# Substitutions in a minibinder against the CsiE PRD domain

The surface this binder covered, on the PRD domain of the Escherichia coli stationary phase-inducible protein CsiE, was a largely helical patch of aromatic and aliphatic side chains bordered by polar and charged ones. All structures and outcomes here were computed, and none was measured in an experiment.

Target sequence: ARNFYDDTNLQALVNLCSRRLQKRFESRDIHFLCLYLQYCLLQHHAGITPQFNPLQRRWAESCLEFQVAQEIGRHWQRRALQPVPPDEPLFMALLFSMLRVPDPLR

Starting 70-residue minibinder: SPEEETQLSLAELLERIAADEDATEEEEQERLSRFFLEQGGVPGAEDLARPMARYLARVFRVIVARLRQQ

Modelled complex:
């Protein structure tokens, strides 16, 4: 159900991304992002990790979002006690960079 | 419709994918790949959409399975 693994820090991380990227994510996207981050914290990726080739890694590392993704990865490591998969911060950076600003109107 | 899906939010697309329990993983990856490719704005996006879609489709299946657990 919607009984997430303790999500107080997850919501704070999403808010950090929003402020740093100057983006307001749509509320459903925020809920998905929290679910995704909670999945990462459960210490079990079921053998599923992102895999990028070296060129793709270079592009992802050049994104402004990568610094935020690394910060999230460090928080994940402290709480989950599992190693962060090597390309997870790259996926996260790309995910944040590809999400549109849903509401340019104020 | 496929063209309308690229105009959804990611979460809306994922909800539709979850609702279609008969879709193959490959079909789900294709829908997500199209979505990511059409978002644009990232250098190398045309090379990155497919690996992102592959990973997200697999992770999301695990997430949905856990949410449906009894």
């Amino acid at each position: 159900a919607r009984n997430f693994y303790d999500d107080t820090n997850l919501q704070a991380l999403v808010n950090l991304c929003s402020r740093r990227l100057q983006k307001r994510f749509e509320s459903r996207d925020i809920h998905f992002l929290c679910l995704y981050l909670q999945y990462c914290l459960l210490q079990h990726h079921a053998g599923i990790t992102p895999q990028f080739n070296p060129l793709q890694r270079r592009w992802a590392e050049s994104c402004l979002e990568f610094q935020v993704a690394q910060e999230i990865g460090r928080h994940w490591q402290r709480r989950a006690l599992q190693p962060v998969p090597p390309d997870e911060p790259l996926f996260m950076a790309l995910l944040f960079s590809m999400l549109r600003v849903p509401d340019p109107l104020r | 419709s496929p063209e309308e899906e690229t105009q959804l939010s990611l979460a809306e697309l994922l909800e539709r994918i979850a609702a279609d329990e008969d879709a193959t993983e490959e079909e789900e990856q294709e829908r997500l790949s199209r979505f990511f490719l059409e978002q644009g704005g990232v250098p190398g996006a045309e090379d990155l959409a497919r690996p992102m879609a592959r990973y997200l489709a697999r992770v999301f299946r695990v997430i949905v399975a856990r949410l449906r657990q009894q």

Each step was built on and compared with the working design, the best variant up to that point. Residues belong to the binder unless assigned to the target.

## Step 1: Tyrosine in place of Ser9, aspartate in place of Glu15, isoleucine in place of Arg58

Predicted affinity decreased sharply, and the starting design was kept. Glu15 had formed a salt bridge with target Arg28, which the shorter aspartate might not reach. The variant could not be placed reliably, however, so the cause remained uncertain.

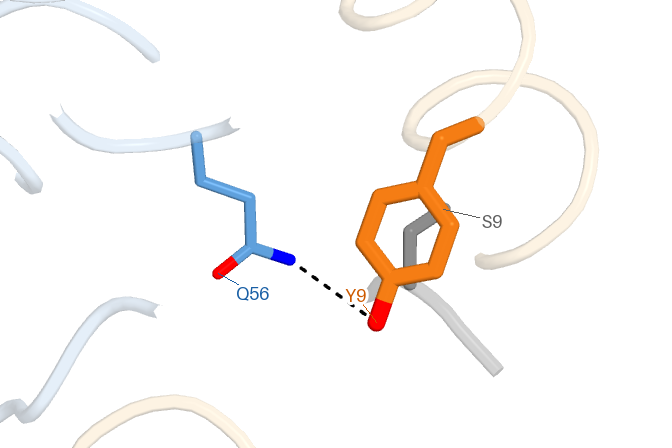
Tyrosine (orange) in place of Ser9 (gray), with target Gln56 (blue) and the old binder overlaid on the new pose. Only one of the repeated predictions is pictured each time, with dashes for its possible hydrogen bonds; the text counts only contacts that most of the models share.

## Step 2: Glutamate in place of Gln39, leucine in place of Met52

This pair came out far behind in the prediction and was dropped. Gln39 had hydrogen-bonded to target Arg100, while Met52 had nestled among target Phe52, Phe91, Leu94, Leu95 and Met98. No dependable binding arrangement emerged to explain the loss.

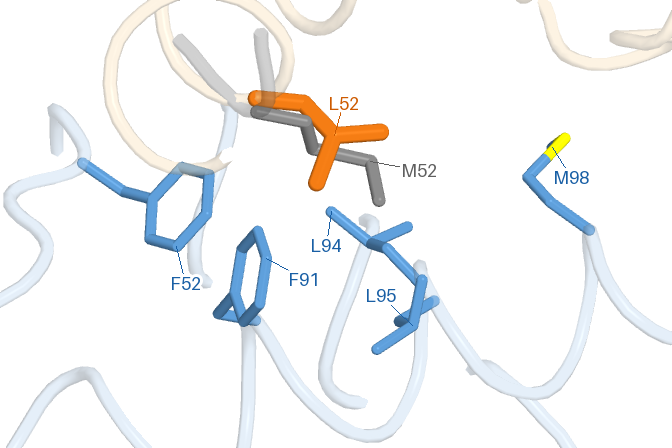
Leucine in place of Met52, with target Phe52, Phe91, Leu94, Leu95 and Met98.

## Step 3: Glycine in place of Ala11, isoleucine in place of Gly40, arginine in place of Val42

The modelled interface improved, and all three substitutions entered the working design. Gly11 kept the backbone hydrogen bond to target Asp29. In the loop, Ile40 took over Val42's contact with target Met98, while Arg42 found no steady partner. Isoleucine may have covered that methionine better, but its contribution was not isolated.

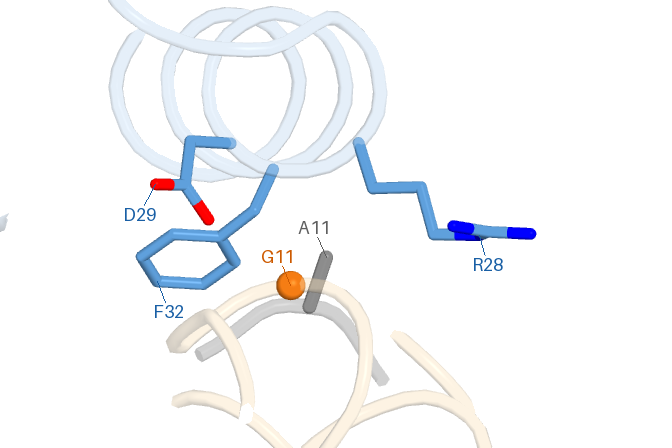
Glycine in place of Ala11, with target Arg28, Asp29 and Phe32.

## Step 4: Tryptophan in place of Leu10, tyrosine in place of Val59

The variant scored far below the working design and was discarded. Leu10 had rested against target Phe32 and Leu99, whereas Val59 had only grazed the target. Either larger ring might have crowded the interface, though the modelled placement was too uncertain to tell.

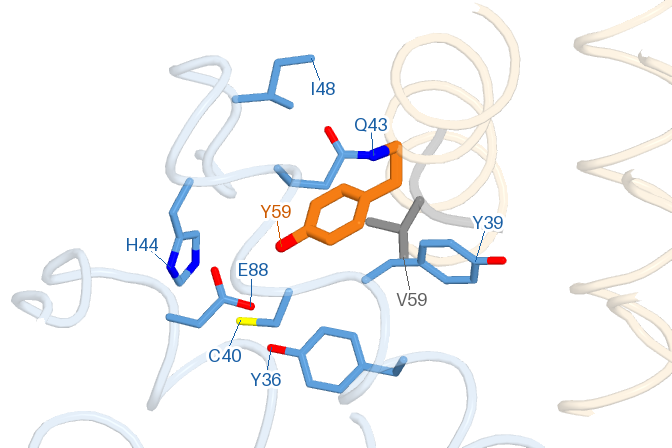
Tyrosine in place of Val59, with target Tyr36, Tyr39, Gln43 and Ile48.

## Step 5: Aspartate in place of Ser9, phenylalanine in place of Leu67

These substitutions were predicted to impair binding and were not kept. Ser9 had hydrogen-bonded to target Glu26; aspartate instead brought a probably repulsive negative charge near target Glu26 and Asp29. Phe67 also lost leucine's contact with target Leu35, so either change could have been responsible.

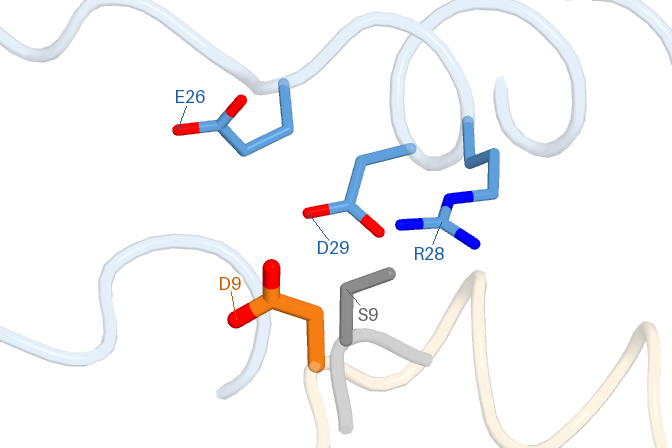
Aspartate in place of Ser9, with target Glu26, Arg28 and Asp29.

## Step 6: Arginine in place of Gln39, leucine in place of Ala45, arginine in place of Tyr55

The modelled interface deteriorated greatly, and the working design stood. Tyr55 had lain against target Ile48, Thr49, Pro50 and Phe91 and hydrogen-bonded to target Glu88. Arg55 formed a salt bridge with that glutamate but gave up much of the ring's packing. Arg39 added possible repulsion near target Arg100, and Leu45's new contact with target Gln56 evidently did not compensate.

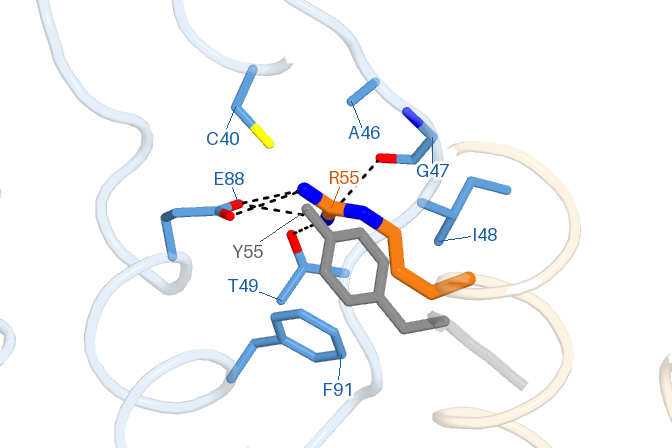
Arginine in place of Tyr55, with target Ile48, Thr49, Glu88 and Phe91.

## Step 7: Tryptophan in place of Phe60

Predicted affinity increased, and this substitution in the fourth helix was carried forward. Phenylalanine had contacted target Phe32, and the larger indole reached target Leu35 as well. Nearby, Val59 and Val62 regained contact with target Tyr39. Broader hydrophobic coverage probably explained the gain.

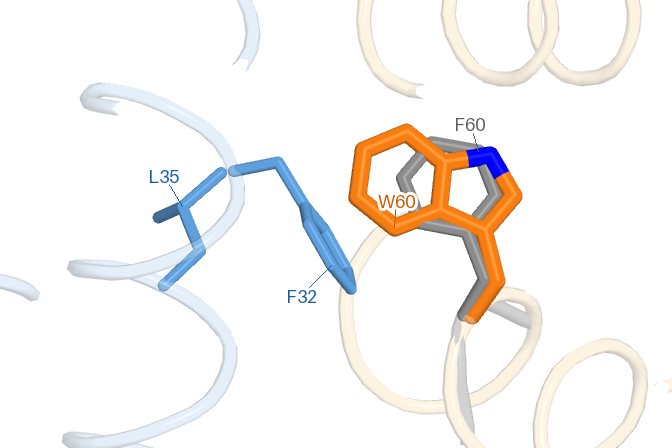
Tryptophan in place of Phe60, with target Phe32 and Leu35.

## Step 8: Threonine in place of Leu48

The result scored about level with the working design, so leucine stayed. The smaller threonine kept contact with target Gln56 and Leu94 but lost target Phe52 and Trp59. New backbone hydrogen bonds from Gln7 and Leu8 to target Arg100 may have offset this.

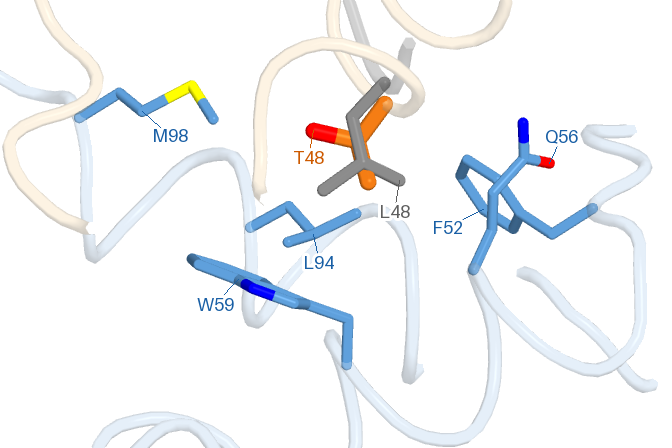
Threonine in place of Leu48, with target Phe52, Gln56, Trp59 and Leu94.

## Step 9: Leucine in place of Phe36, tyrosine in place of Leu48

A large decrease in predicted affinity ruled out this pair. In the third helix, Leu36 still touched target Met98 but no longer reached target Leu95. Tyr48 lost target Phe52 and Leu94. Thinner hydrophobic packing at both sites was a plausible cause.

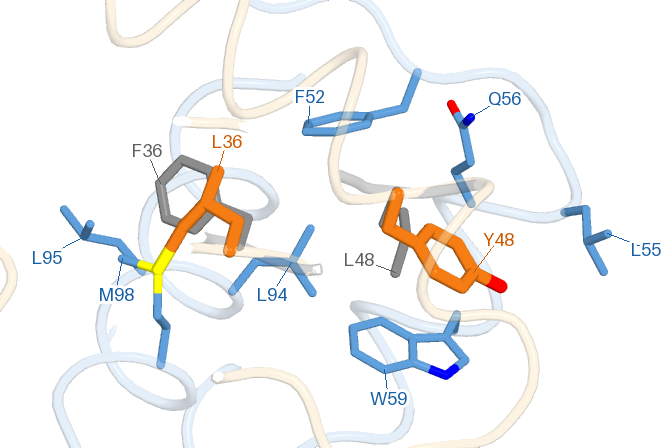
Tyrosine in place of Leu48 and leucine in place of Phe36, with target Phe52, Trp59, Leu94, Leu95 and Met98.

## Step 10: Threonine in place of Asp47, tyrosine in place of Leu48, phenylalanine in place of Gln70

The combination came out behind in the prediction and was set aside. Thr47 preserved a backbone hydrogen bond to target Gln56, and Phe70 reached target Ala1 and Arg2. Tyr48 bonded to the backbone of target Gln56 but again lost target Phe52, as Ile40 and Ala45 lost contacts too. The bulky ring may have displaced its neighbours.

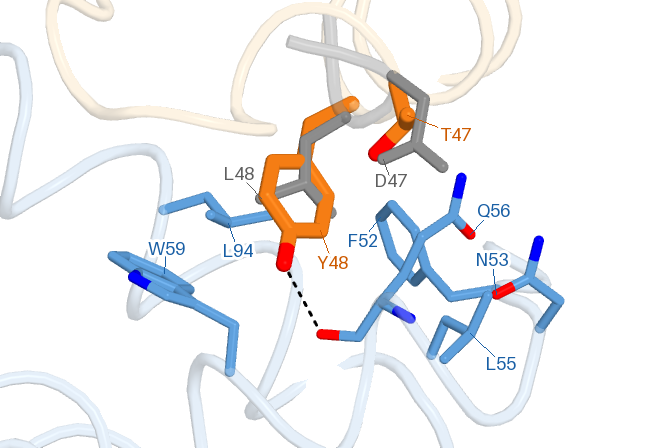
Tyrosine in place of Leu48 and threonine in place of Asp47, with target Phe52, Gln56, Trp59 and Leu94.

## Step 11: Glutamate in place of Arg66

Predicted affinity hardly moved, and arginine was retained. Near the end of the fourth helix, both side chains lay against target Gln43, with glutamate adding a hydrogen bond. That neutral partner may explain why reversing the charge mattered so little.

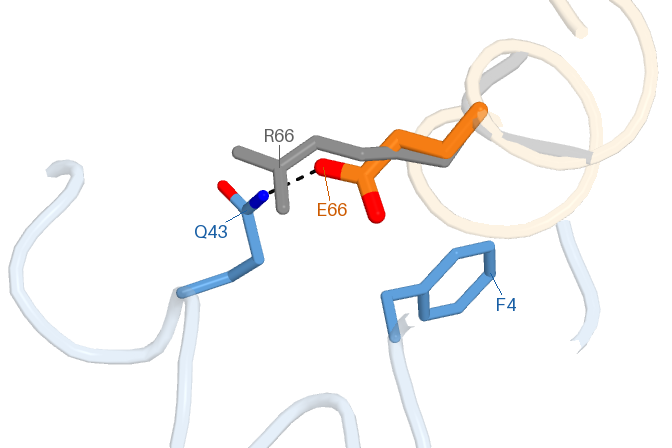
Glutamate in place of Arg66, with target Phe4 and Gln43.

## Step 12: Glutamate in place of Gln39, leucine in place of Arg66

This variant roughly tied with the working design in the prediction and was not adopted. Glu39 kept contact with target Met98 and gained a salt bridge to target Arg100, while Leu66 added contact with target Phe4. The contacts did not explain why no benefit followed.

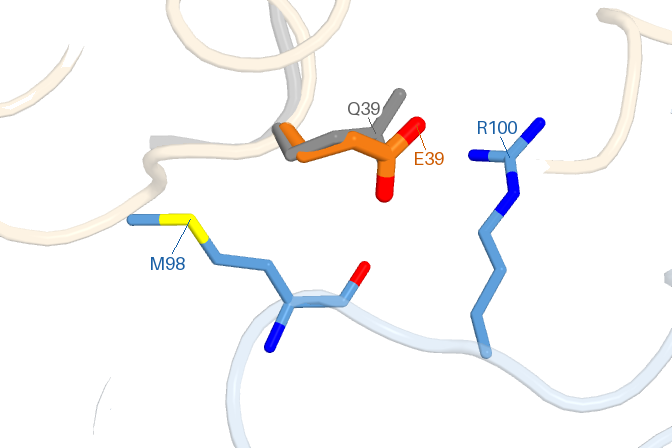
Glutamate in place of Gln39, with target Met98 and Arg100.

## Step 13: Valine in place of Arg66

Modelled binding was essentially unchanged, so Arg66 remained. Valine exchanged contact with target Gln43 for target Ala1 and Phe4. With basic, acidic and aliphatic residues faring alike, this position appeared permissive.

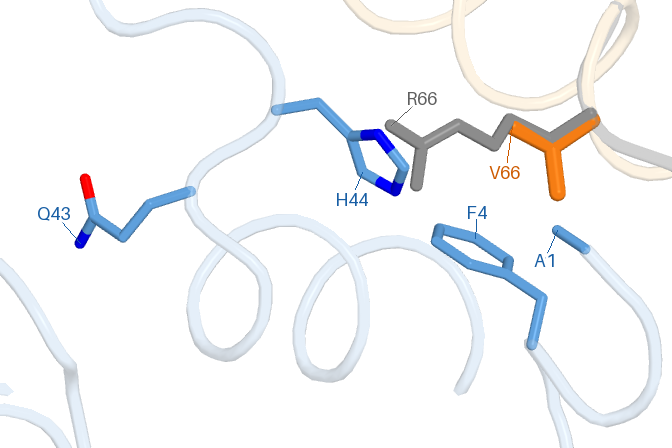
Valine in place of Arg66, with target Ala1, Phe4, Gln43 and His44.

## Step 14: Leucine in place of Met52, phenylalanine in place of Arg58

The pair scored slightly above the working design and was carried forward. Leu52 kept target Phe91, Leu94 and Met98 but lost target Phe52 and Leu95. Phe58 leaned on target Ile48 as arginine had, perhaps suiting that nonpolar partner better, though neither substitution was tested alone. Both changes from step 2 had now been tolerated in other combinations, suggesting that their effects depended on context.

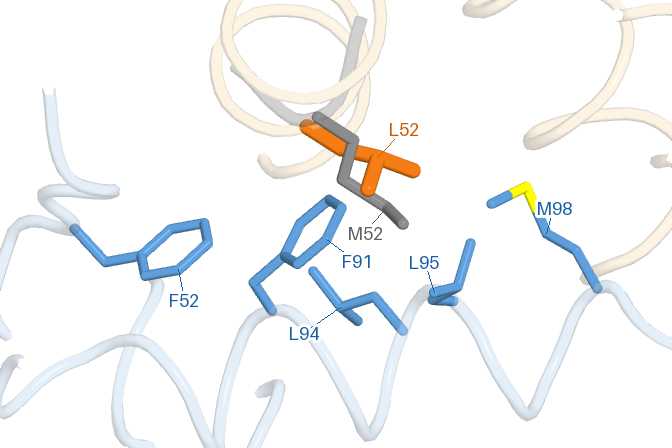
Leucine in place of Met52, with target Phe52, Phe91, Leu94, Leu95 and Met98.

## Step 15: Tryptophan in place of Leu8, glutamate in place of Leu10, glycine in place of Phe58

Together these were predicted to impair binding severely, and none was kept. No trustworthy complex emerged. Leu10 had sat among target Phe32, Met98 and Leu99, probably a poor environment for a charge, and glycine removed the side chain that had covered target Ile48.

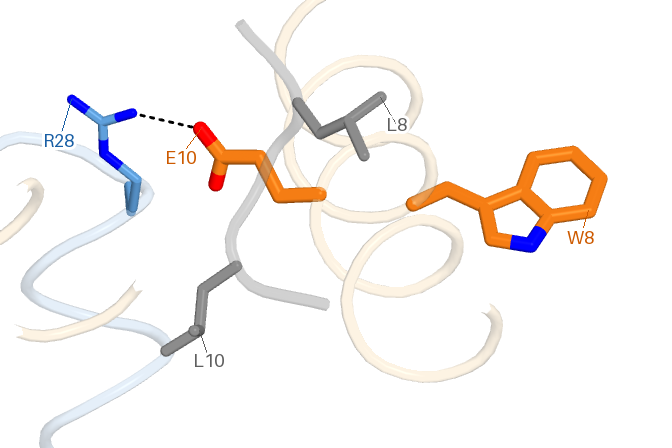
Glutamate in place of Leu10 and tryptophan in place of Leu8, with target Arg28 and the old binder overlaid on the new pose.

## Step 16: Methionine in place of Gly44

The modelled interface deteriorated sharply, and glycine stayed. Methionine packed against target Trp59, which glycine had only brushed, but Gln7 lost its backbone bond to target Arg100 and Ser9 its packing against target Glu26. The local contacts did not explain so large a loss; the loop may have needed a backbone shape that glycine adopts more easily.

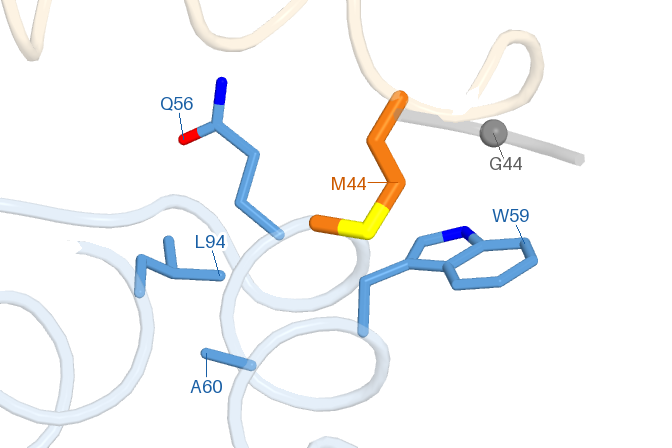
Methionine in place of Gly44, with target Gln56, Trp59, Ala60 and Leu94.

## The final design

The best design was the one from step 14, which came out far ahead of the start in the prediction. It carried the substituted residues Gly11, Ile40, Arg42, Leu52, Phe58 and Trp60.

Final sequence: SPEEETQLSLGELLERIAADEDATEEEEQERLSRFFLEQIGRPGAEDLARPLARYLAFVWRVIVARLRQQ

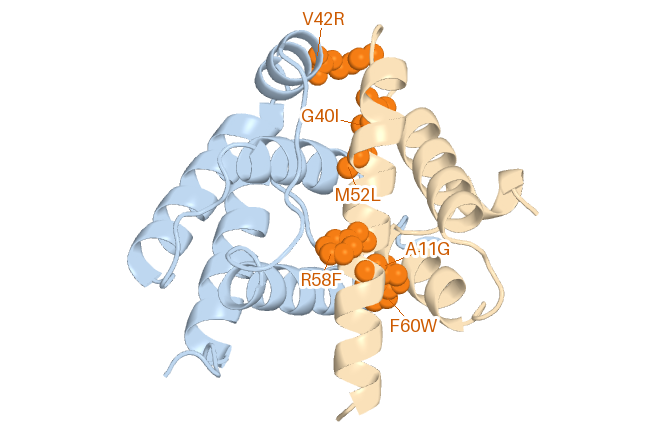
The final complex, with the target pale blue, the binder pale orange and side chains that differ from the start as orange spheres.

## What this target wants from a binder

The predictions favored broad hydrophobic coverage, chiefly from the fourth helix. Leucines at 48, 52 and 56, together with Phe36, covered the target patch around Phe91, Leu94 and Met98. Tyr55 supplied both an aromatic face and a hydrogen bond to target Glu88. Leu10, Leu14 and Trp60 gathered around target Phe32, and that tryptophan was the only substitution to raise predicted affinity when tested alone.

At the polar edge, the favored design had a neutral hydrogen-bonding residue at 9 beside target Glu26, and Glu12 paired with target Arg28. Position 66 accepted varied chemistry, and position 48 tolerated threonine.

The predictions argued directly against methionine in place of Gly44. With less certainty, because the substitutions came in groups, they also disfavored aspartate at 9, bulk or charge at 10, a smaller side chain at 36, arginine at 39 or 55, and tyrosine at 48.